A binder at this site faced two chemical tasks: satisfying the backbone hydrogen bonds of an exposed strand, and covering a neighbouring nonpolar surface bordered by acidic loops. The target was a DUF3846 domain-containing protein from Hyphomicrobiales, possibly a single domain of it. All structures and binding outcomes here were predicted computationally, and none was measured.

Target sequence: MTLNAYLVEVETRSIRMVTIDPANSLADIRRHIGCNLIDMVRIDRNHCIIVDDNGLMDEIPCFTEVADYASPLAGNLLIVGTDQFGETVSPQRPIEDFAAILTIRFPVLSPTFEAISGPHVFGSRVSGFTATLKAANPAVIATV

Starting binder, a 72-residue minibinder: DDVKLNFKLPFDIYFYPGDDSEENIKQYEKFIEKIREFLKKNSFNILVELFDKMGYDIEELKKILKRFKIIQ

This is the structural model for those sequences.
Amino acid sequence: MTLNAYLVEVETRSIRMVTIDPANSLADIRRHIGCNLIDMVRIDRNHCIIVDDNGLMDEIPCFTEVADYASPLAGNLLIVGTDQFGETVSPQRPIEDFAAILTIRFPVLSPTFEAISGPHVFGSRVSGFTATLKAANPAVIATV
Amino acid sequence: DDVKLNFKLPFDIYFYPGDDSEENIKQYEKFIEKIREFLKKNSFNILVELFDKMGYDIEELKKILKRFKIIQ
Repeated sequence: MTLNAYLVEVETRSIRMVTIDPANSLADIRRHIGCNLIDMVRIDRNHCIIVDDNGLMDEIPCFTEVADYASPLAGNLLIVGTDQFGETVSPQRPIEDFAAILTIRFPVLSPTFEAISGPHVFGSRVSGFTATLKAANPAVIATV
Repeated sequence: DDVKLNFKLPFDIYFYPGDDSEENIKQYEKFIEKIREFLKKNSFNILVELFDKMGYDIEELKKILKRFKIIQ
């Protein structure tokens, strides 16, 4: 039986269906997310998000806000379904439902230019920057 | 919608007017490198300010910072 999941790639702001080997699901989950430590976040009675629990940051990260969940999530996300026994199954709702409840925040850094002029100098100085966190739902893309 | 913060850098980078000259390309590359160095040292302060502007309360901010491994 095929186990599917929805992979949110935060850097590309995309969501797509991926296949997980049920015999080796933890290794496949780690491969899709790109991390060694994972955490599970329940988003409704039938669905969880699997997320990177261990990220070191030395830049402003992309992150994801989930509707009705208080904390933003770092890194890539993997959405799975769960059955009445707590076993991982394919998601029970279409990918578009999940795209609609996710807001990816991503940084845009812009130099702050100051004009300089004097008797022998003309140009621009950059001594600062603006950090803008933009927002977008992940774009649904085809499985490849 | 967008959340913005302005920051001062501890250095100045200068650009010549009106072109994509070789010197301005080098200055842009230097700017990018210096920004990355600044972010490595200051990312937690920047994120704290951004999350505060987004309306997260102080307890949520602490949880978020620990989850993102910004504070050790």

The binder's two strands paired with target residues S124 to L133. Its first helix lay across target F129 and I60, and its second approached target P72 and L73. Each step modified the current lead, the best design to that point.

## Step 1: D12M

Under D12M, predicted affinity went down sharply. Binder D12, in the loop between the strands, had formed a salt bridge with target R125. Methionine cannot pair with that charge, and the variant had no reliable pose, suggesting that the ion pair helped anchor the strands.

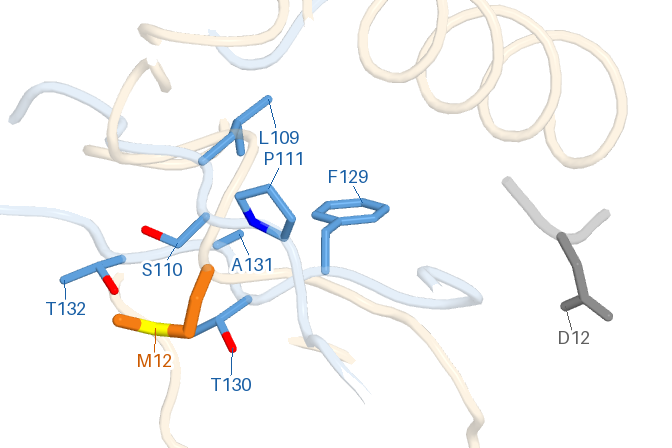
D12M laid onto the earlier pose, with target L109 to P111 and F129 to T132; the old side chain is gray, the new orange and the target's residues blue. These views use one predicted model apiece and draw its polar contacts as dashes; the text goes by what most predictions agree on, which may be fewer bonds.

## Step 2: D1G/F38Y/F68W

Applied to the starting design, D1G/F38Y/F68W favored binding in the prediction. Binder G1 kept the backbone hydrogen bond to target R105, and Y38 still rested on target F129. On the second helix, W68 retained contact with target F63 and P72 while adding hydrogen bonds to D53 and the G55 and P72 backbones. Tryptophan's larger ring and NH donor plausibly suited this partly polar surface, although no substitution was isolated. This became the current lead.

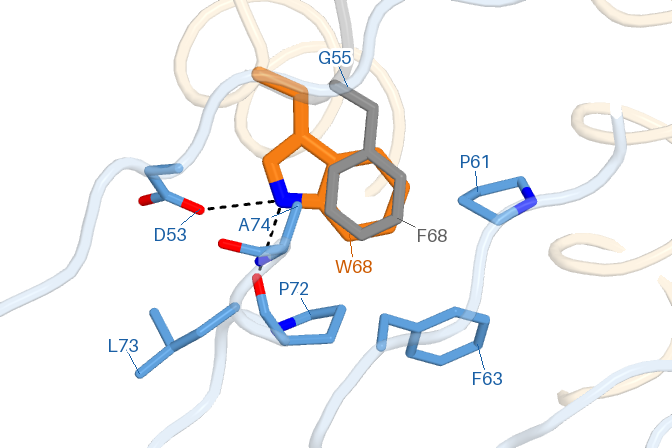
F68W with target D53, G55, P61, F63 and P72 to A74.

## Step 3: S43L

With S43L, the binder's modelled affinity rose. The serine, on the first helix, had hydrogen-bonded to the target M57 backbone and touched E59. Leucine gave up that bond but lay along the whole target stretch from M57 to I60, so nonpolar coverage was apparently worth more here. S43L was carried forward.

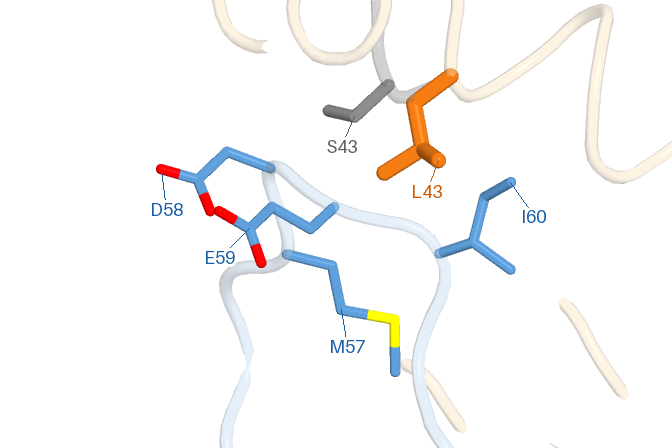
S43L with target M57 to I60.

## Step 4: E60D/R67F

In the model, E60D/R67F appeared to compromise binding severely. Binder R67 had made a salt bridge with target D39 and a hydrogen bond to Y69. Phenylalanine could make neither and lay instead by target D52, N54 and G55. Binder D60 gained a hydrogen bond to target S71, which probably could not offset those losses.

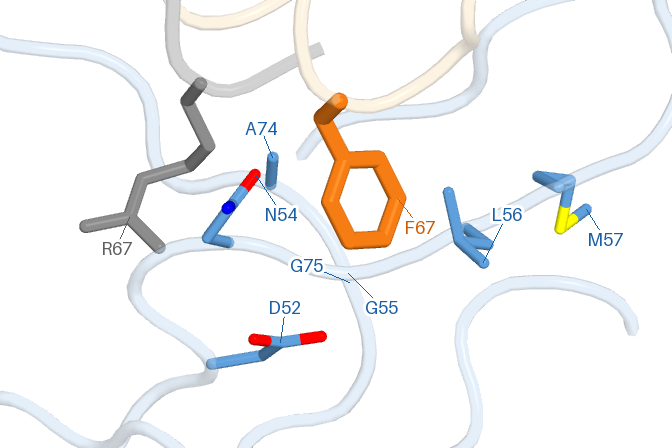
R67F, the old binder laid onto the new pose, with target D52, N54 to M57, A74 and G75.

## Step 5: E60D/W68Y

Under E60D/W68Y, computed affinity went down. Binder W68 had covered target M57, P61, F63, P72 and A74, whereas tyrosine held only A74 and lost the hydrogen bond to the P72 backbone. Binder D60 merely grazed target S71, so the vacated surface seemed the likelier cause.

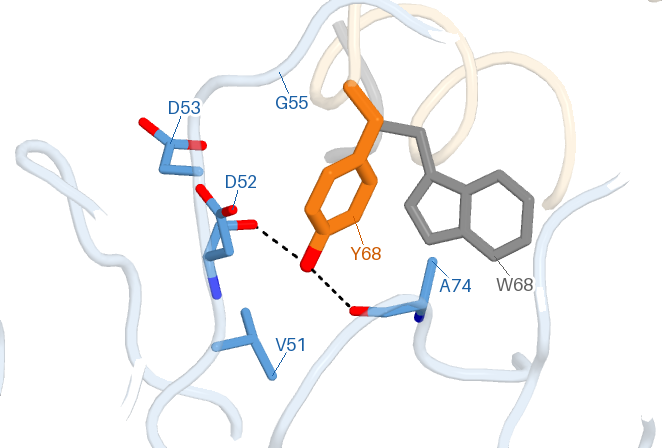
W68Y, the old binder laid onto the new pose, with target V51 to D53, G55 and A74.

## Step 6: L5I/K63M

Applied to the current lead, L5I/K63M was predicted to be binding-neutral. Binder position 5 paired with target A131 through its backbone, which isoleucine did equally well. Binder K63 had only brushed target S71, leaving little for methionine to lose. The lead was unchanged.

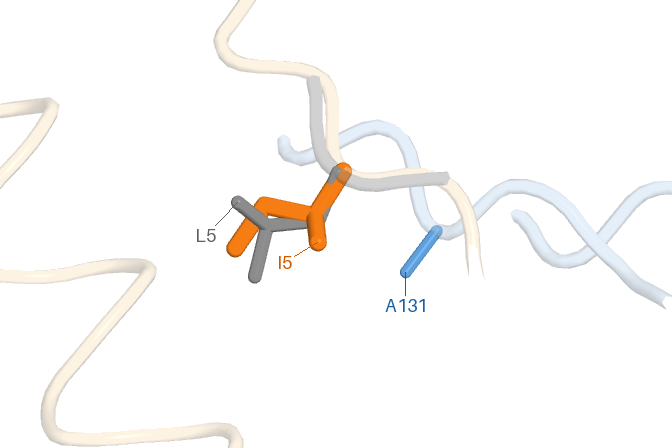
L5I with target A131.

## Step 7: R36M/K69V

With R36M/K69V, predicted affinity fell. Two salt bridges disappeared, from binder R36 to target E59 and from binder K69 to target D53, although binder R67 picked up D53. Nonpolar replacements presumably suited this acidic rim poorly, but their separate effects were unresolved.

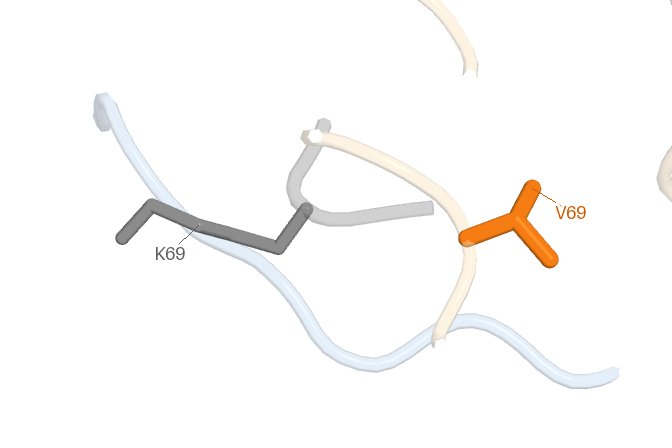
K69V, the old binder laid onto the new pose, with no target residue close enough to draw.

## Step 8: F7H/K69E

By the calculation, F7H/K69E appeared to compromise binding. On the first strand, binder H7 preserved both backbone pairing and packing with target F129. Binder E69 lost the salt bridge to target D53, and W68 lost its hydrogen bond to target P72. Charge repulsion was a plausible cause, though the more polar histidine may have contributed.

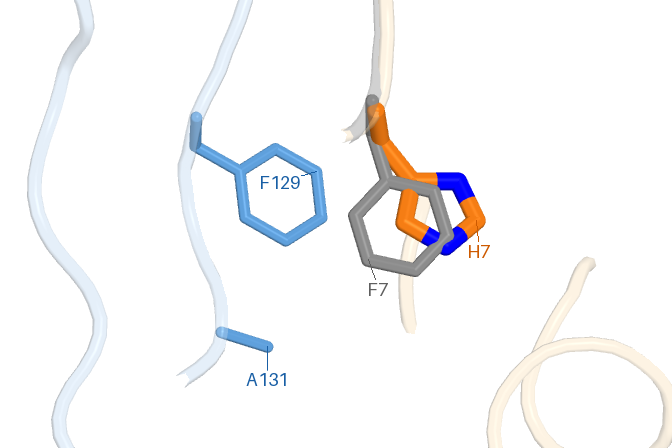
F7H with target F129 and A131.

## Step 9: L39A/K69Q

Under L39A/K69Q, modelled affinity held steady. Binder Q69 replaced the salt bridge to target D53 with a hydrogen bond, suggesting that a neutral donor could suffice. Binder A39 gave up leucine's packing against target I60 and F129, and the contacts did not explain why that was tolerated. Neither substitution was kept.

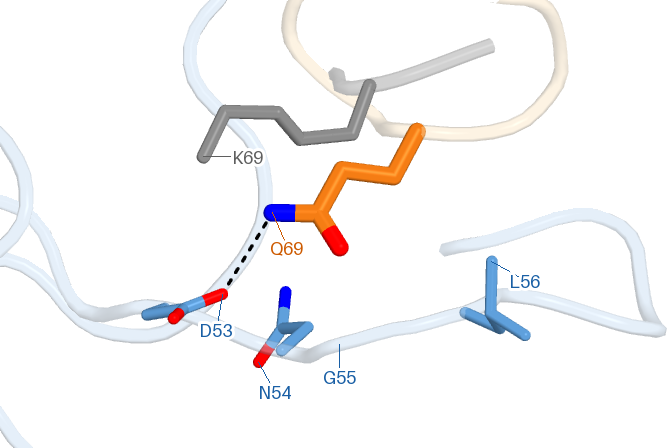
K69Q with target D53 to L56.

## Step 10: K4Y/F15L

Applied to the current lead, K4Y/F15L was binding-neutral in the model. Binder Y4 lay over target T130 and T132 as lysine had. Binder L15 lost target F113 but kept V126 and the backbone pairing with S124, which may have mattered more than the ring. The lead stood.

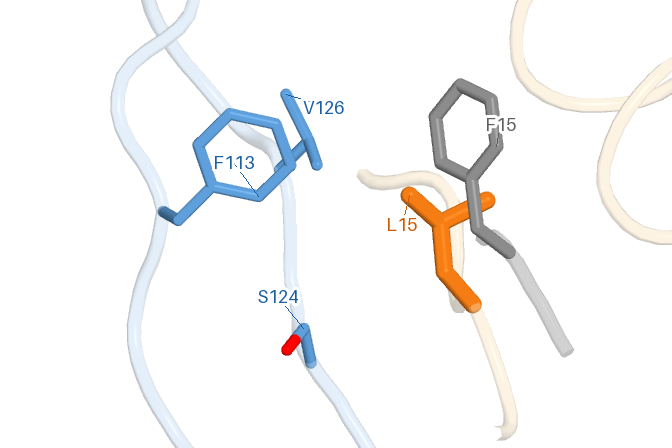
F15L with target F113, S124 and V126.

## Step 11: L39R/F51Y/I70V

With L39R/F51Y/I70V, computed affinity fell steeply, and no dependable pose emerged. Binder L39 had faced target I60 and F129, and binder F51 had faced target F63 and P72, while binder I70 scarcely reached the target. A charge or hydroxyl on those nonpolar surfaces could have been costly, but neither was tested alone.

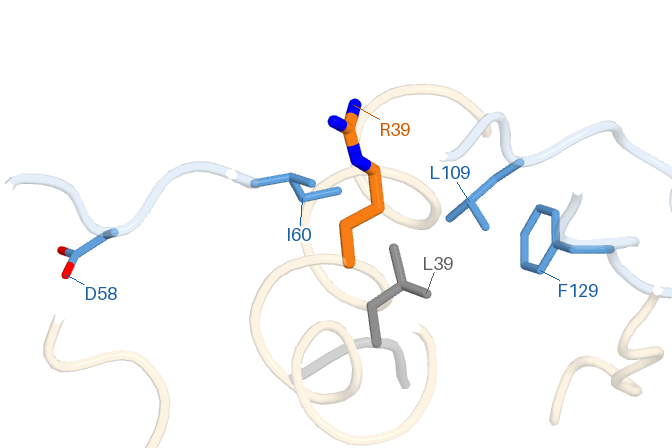
L39R with target D58, I60, L109 and F129.

## Step 12: F11K/E60D/R67F

In the prediction, F11K/E60D/R67F appeared to compromise binding heavily. As in step 4, binder F67 forfeited target D39 and Y69, while D60 bonded to target S71. Binder K11 replaced a marginal phenylalanine and sat near the like-charged target R125. The pose shifted, breaking binder D12's salt bridge to R125 and binder I13's pairing with target V126.

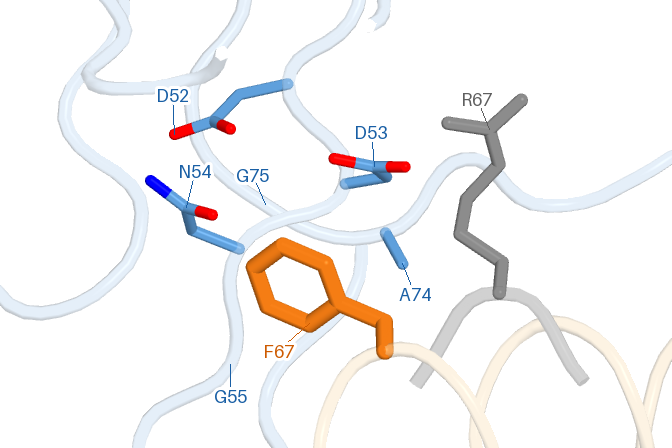
R67F, the old binder laid onto the new pose, with target D52 to G55, A74 and G75.

## Step 13: L50H/Y56I

Under L50H/Y56I, predicted affinity went down greatly, leaving no trustworthy pose. Binder L50 had leaned on target I60, and binder Y56 had covered target P72 while hydrogen-bonding to E65. Histidine brought polarity to a nonpolar contact and isoleucine removed a hydroxyl, so either could have been responsible.

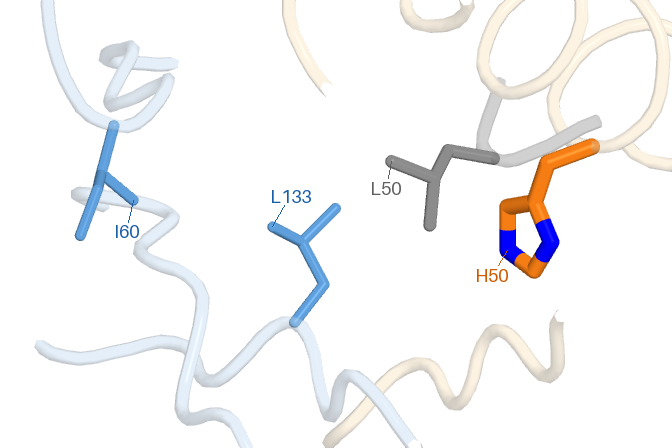
L50H with target I60 and L133.

## Step 14: F51M/K69Q

Applied to the current lead, F51M/K69Q was predicted to disfavor binding strongly. Binder M51 kept target F63 but lost P72, and binder Q69 no longer bonded to target D53. Since K69Q had been tolerated in step 9, suspicion fell on losing the flat ring that spanned F63 and P72.

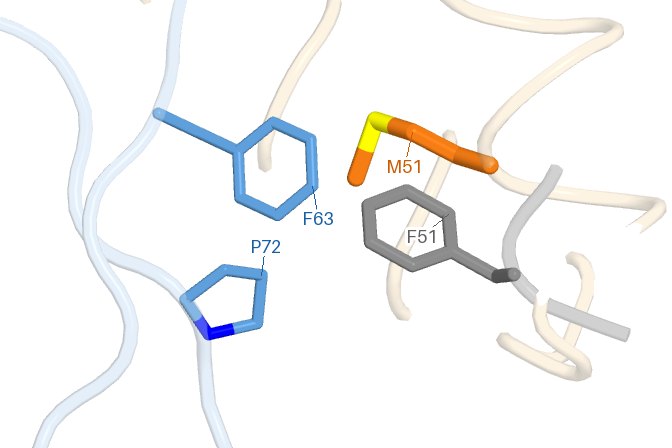
F51M with target F63 and P72.

## Step 15: Y14P/L39I

With Y14P/L39I, modelled affinity rose. Binder I39 kept target I60 and F129 and added E59 and L109. Binder P14 surrendered tyrosine's packing on target I116 and R125, but neighbouring F15 gained a hydrogen bond to target S124. Better helix packing or a stiffer backbone could have accounted for the gain. This became the current lead.

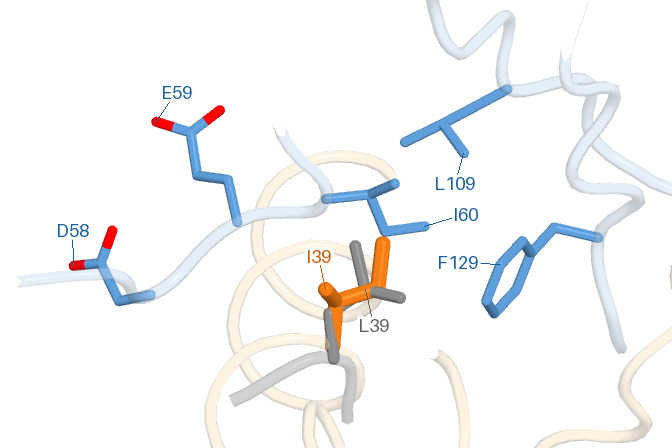
L39I with target D58 to I60, L109 and F129.

## Step 16: K4T/F31A

By the calculation, K4T/F31A appeared to be neutral. Binder T4 exchanged packing for a hydrogen bond to target T132. Binder A31 kept target V126 but lost P111 and G128, while binder I32 and I35 took up P111, perhaps compensating. The pair was not retained.

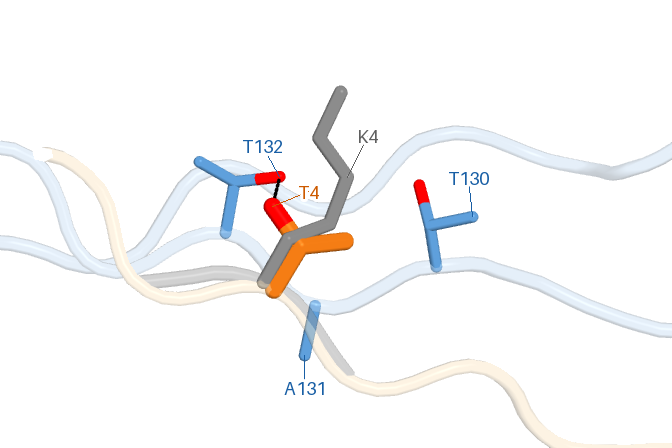
K4T with target T130 to T132.

## Step 17: Y38I/I46L/I64T

Under Y38I/I46L/I64T, computed affinity went down. Binder L46 and T64 still touched target I60 and P72, respectively, but I38 lost tyrosine's contact with target F129. Binder R67 also lost its salt bridge to target D39. The missing aromatic contact was one possible cause among several.

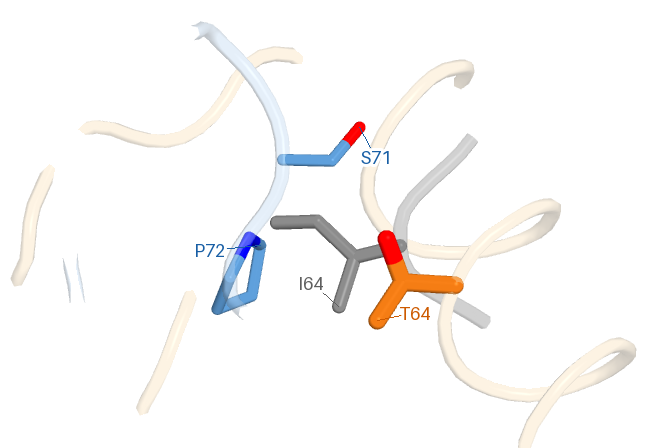
I64T with target S71 and P72.

## Step 18: I35S/W68M

Applied to the current lead, I35S/W68M strongly disfavored binding in the model. Binder S35 hardly reached target F129, which isoleucine had covered. Binder M68 settled against target G55 and abandoned the patch around F63 and P72. Both substitutions removed nonpolar bulk, and the result agreed with step 5 in suggesting a need for tryptophan.

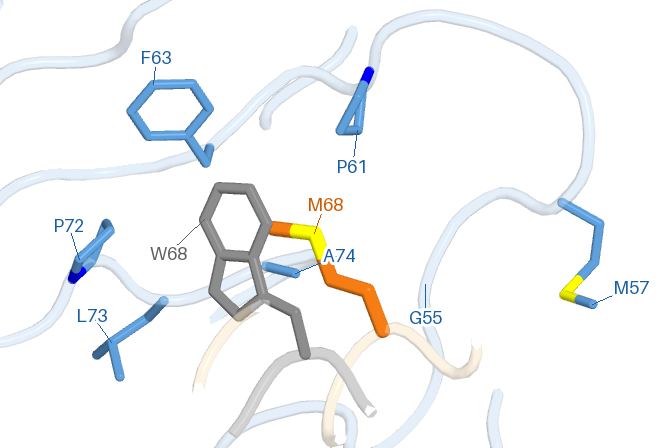
W68M with target G55, M57, P61, F63 and P72 to A74.

## Step 19: Y16F/F31V

With Y16F/F31V, predicted affinity rose. Binder Y16, in the loop after the second strand, had touched only target G123, whereas phenylalanine also reached V121 and F122. Binder V31 kept target P111 and V126, and binder Y28 gained target F113. Broader nonpolar contact probably helped, though the credit could not be divided. Both substitutions were kept.

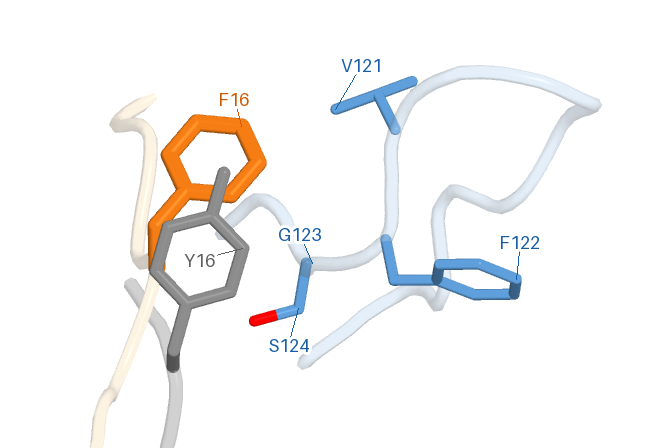
Y16F with target V121 to S124.

## What the target asked of a binder

The best design carried D1G/Y14P/Y16F/F31V/F38Y/L39I/S43L/F68W. It was predicted to bind far better than the start, with a confidently modelled interface.

Final sequence: GDVKLNFKLPFDIPFFPGDDSEENIKQYEKVIEKIREYIKKNLFNILVELFDKMGYDIEELKKILKRWKIIQ

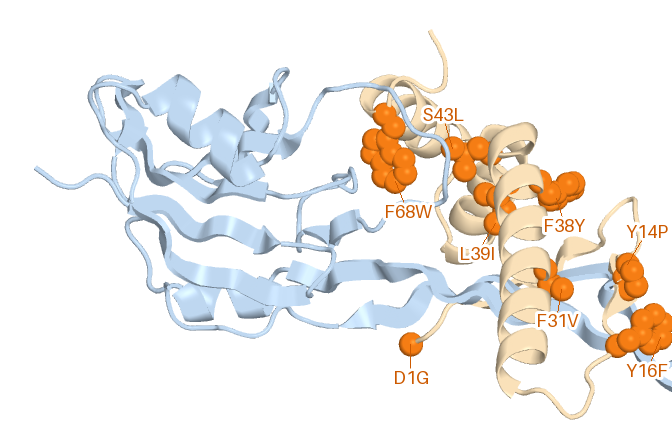
The final complex, with the target pale blue, the binder pale orange and side chains differing from the start as orange spheres.

The predictions favored backbone pairing along target S124 to L133, supported by binder D12 opposite target R125. On the first helix they favored aliphatic side chains at binder positions 35, 39, 43 and 50, over target F129 and the M57 to I60 loop. Aromatic binder residues suited the rest: F16 by target V121 and F122, Y38 on F129, and F51, Y56 and especially W68 around F63 and P72. At the acidic rim, the preference was for binder R67 opposite target D39 and a hydrogen-bond donor at binder position 69 opposite target D53.

Binder positions 4, 5, 15 and 31 tolerated the replacements tried. The predictions argued against removing the charge at binder 12 or 67, placing an acid at 69, replacing the rings at 51 or 68, and introducing polar groups on the helix's nonpolar face. Only D12M and S43L were tested singly, so the other preferences remained inferences from combined substitutions.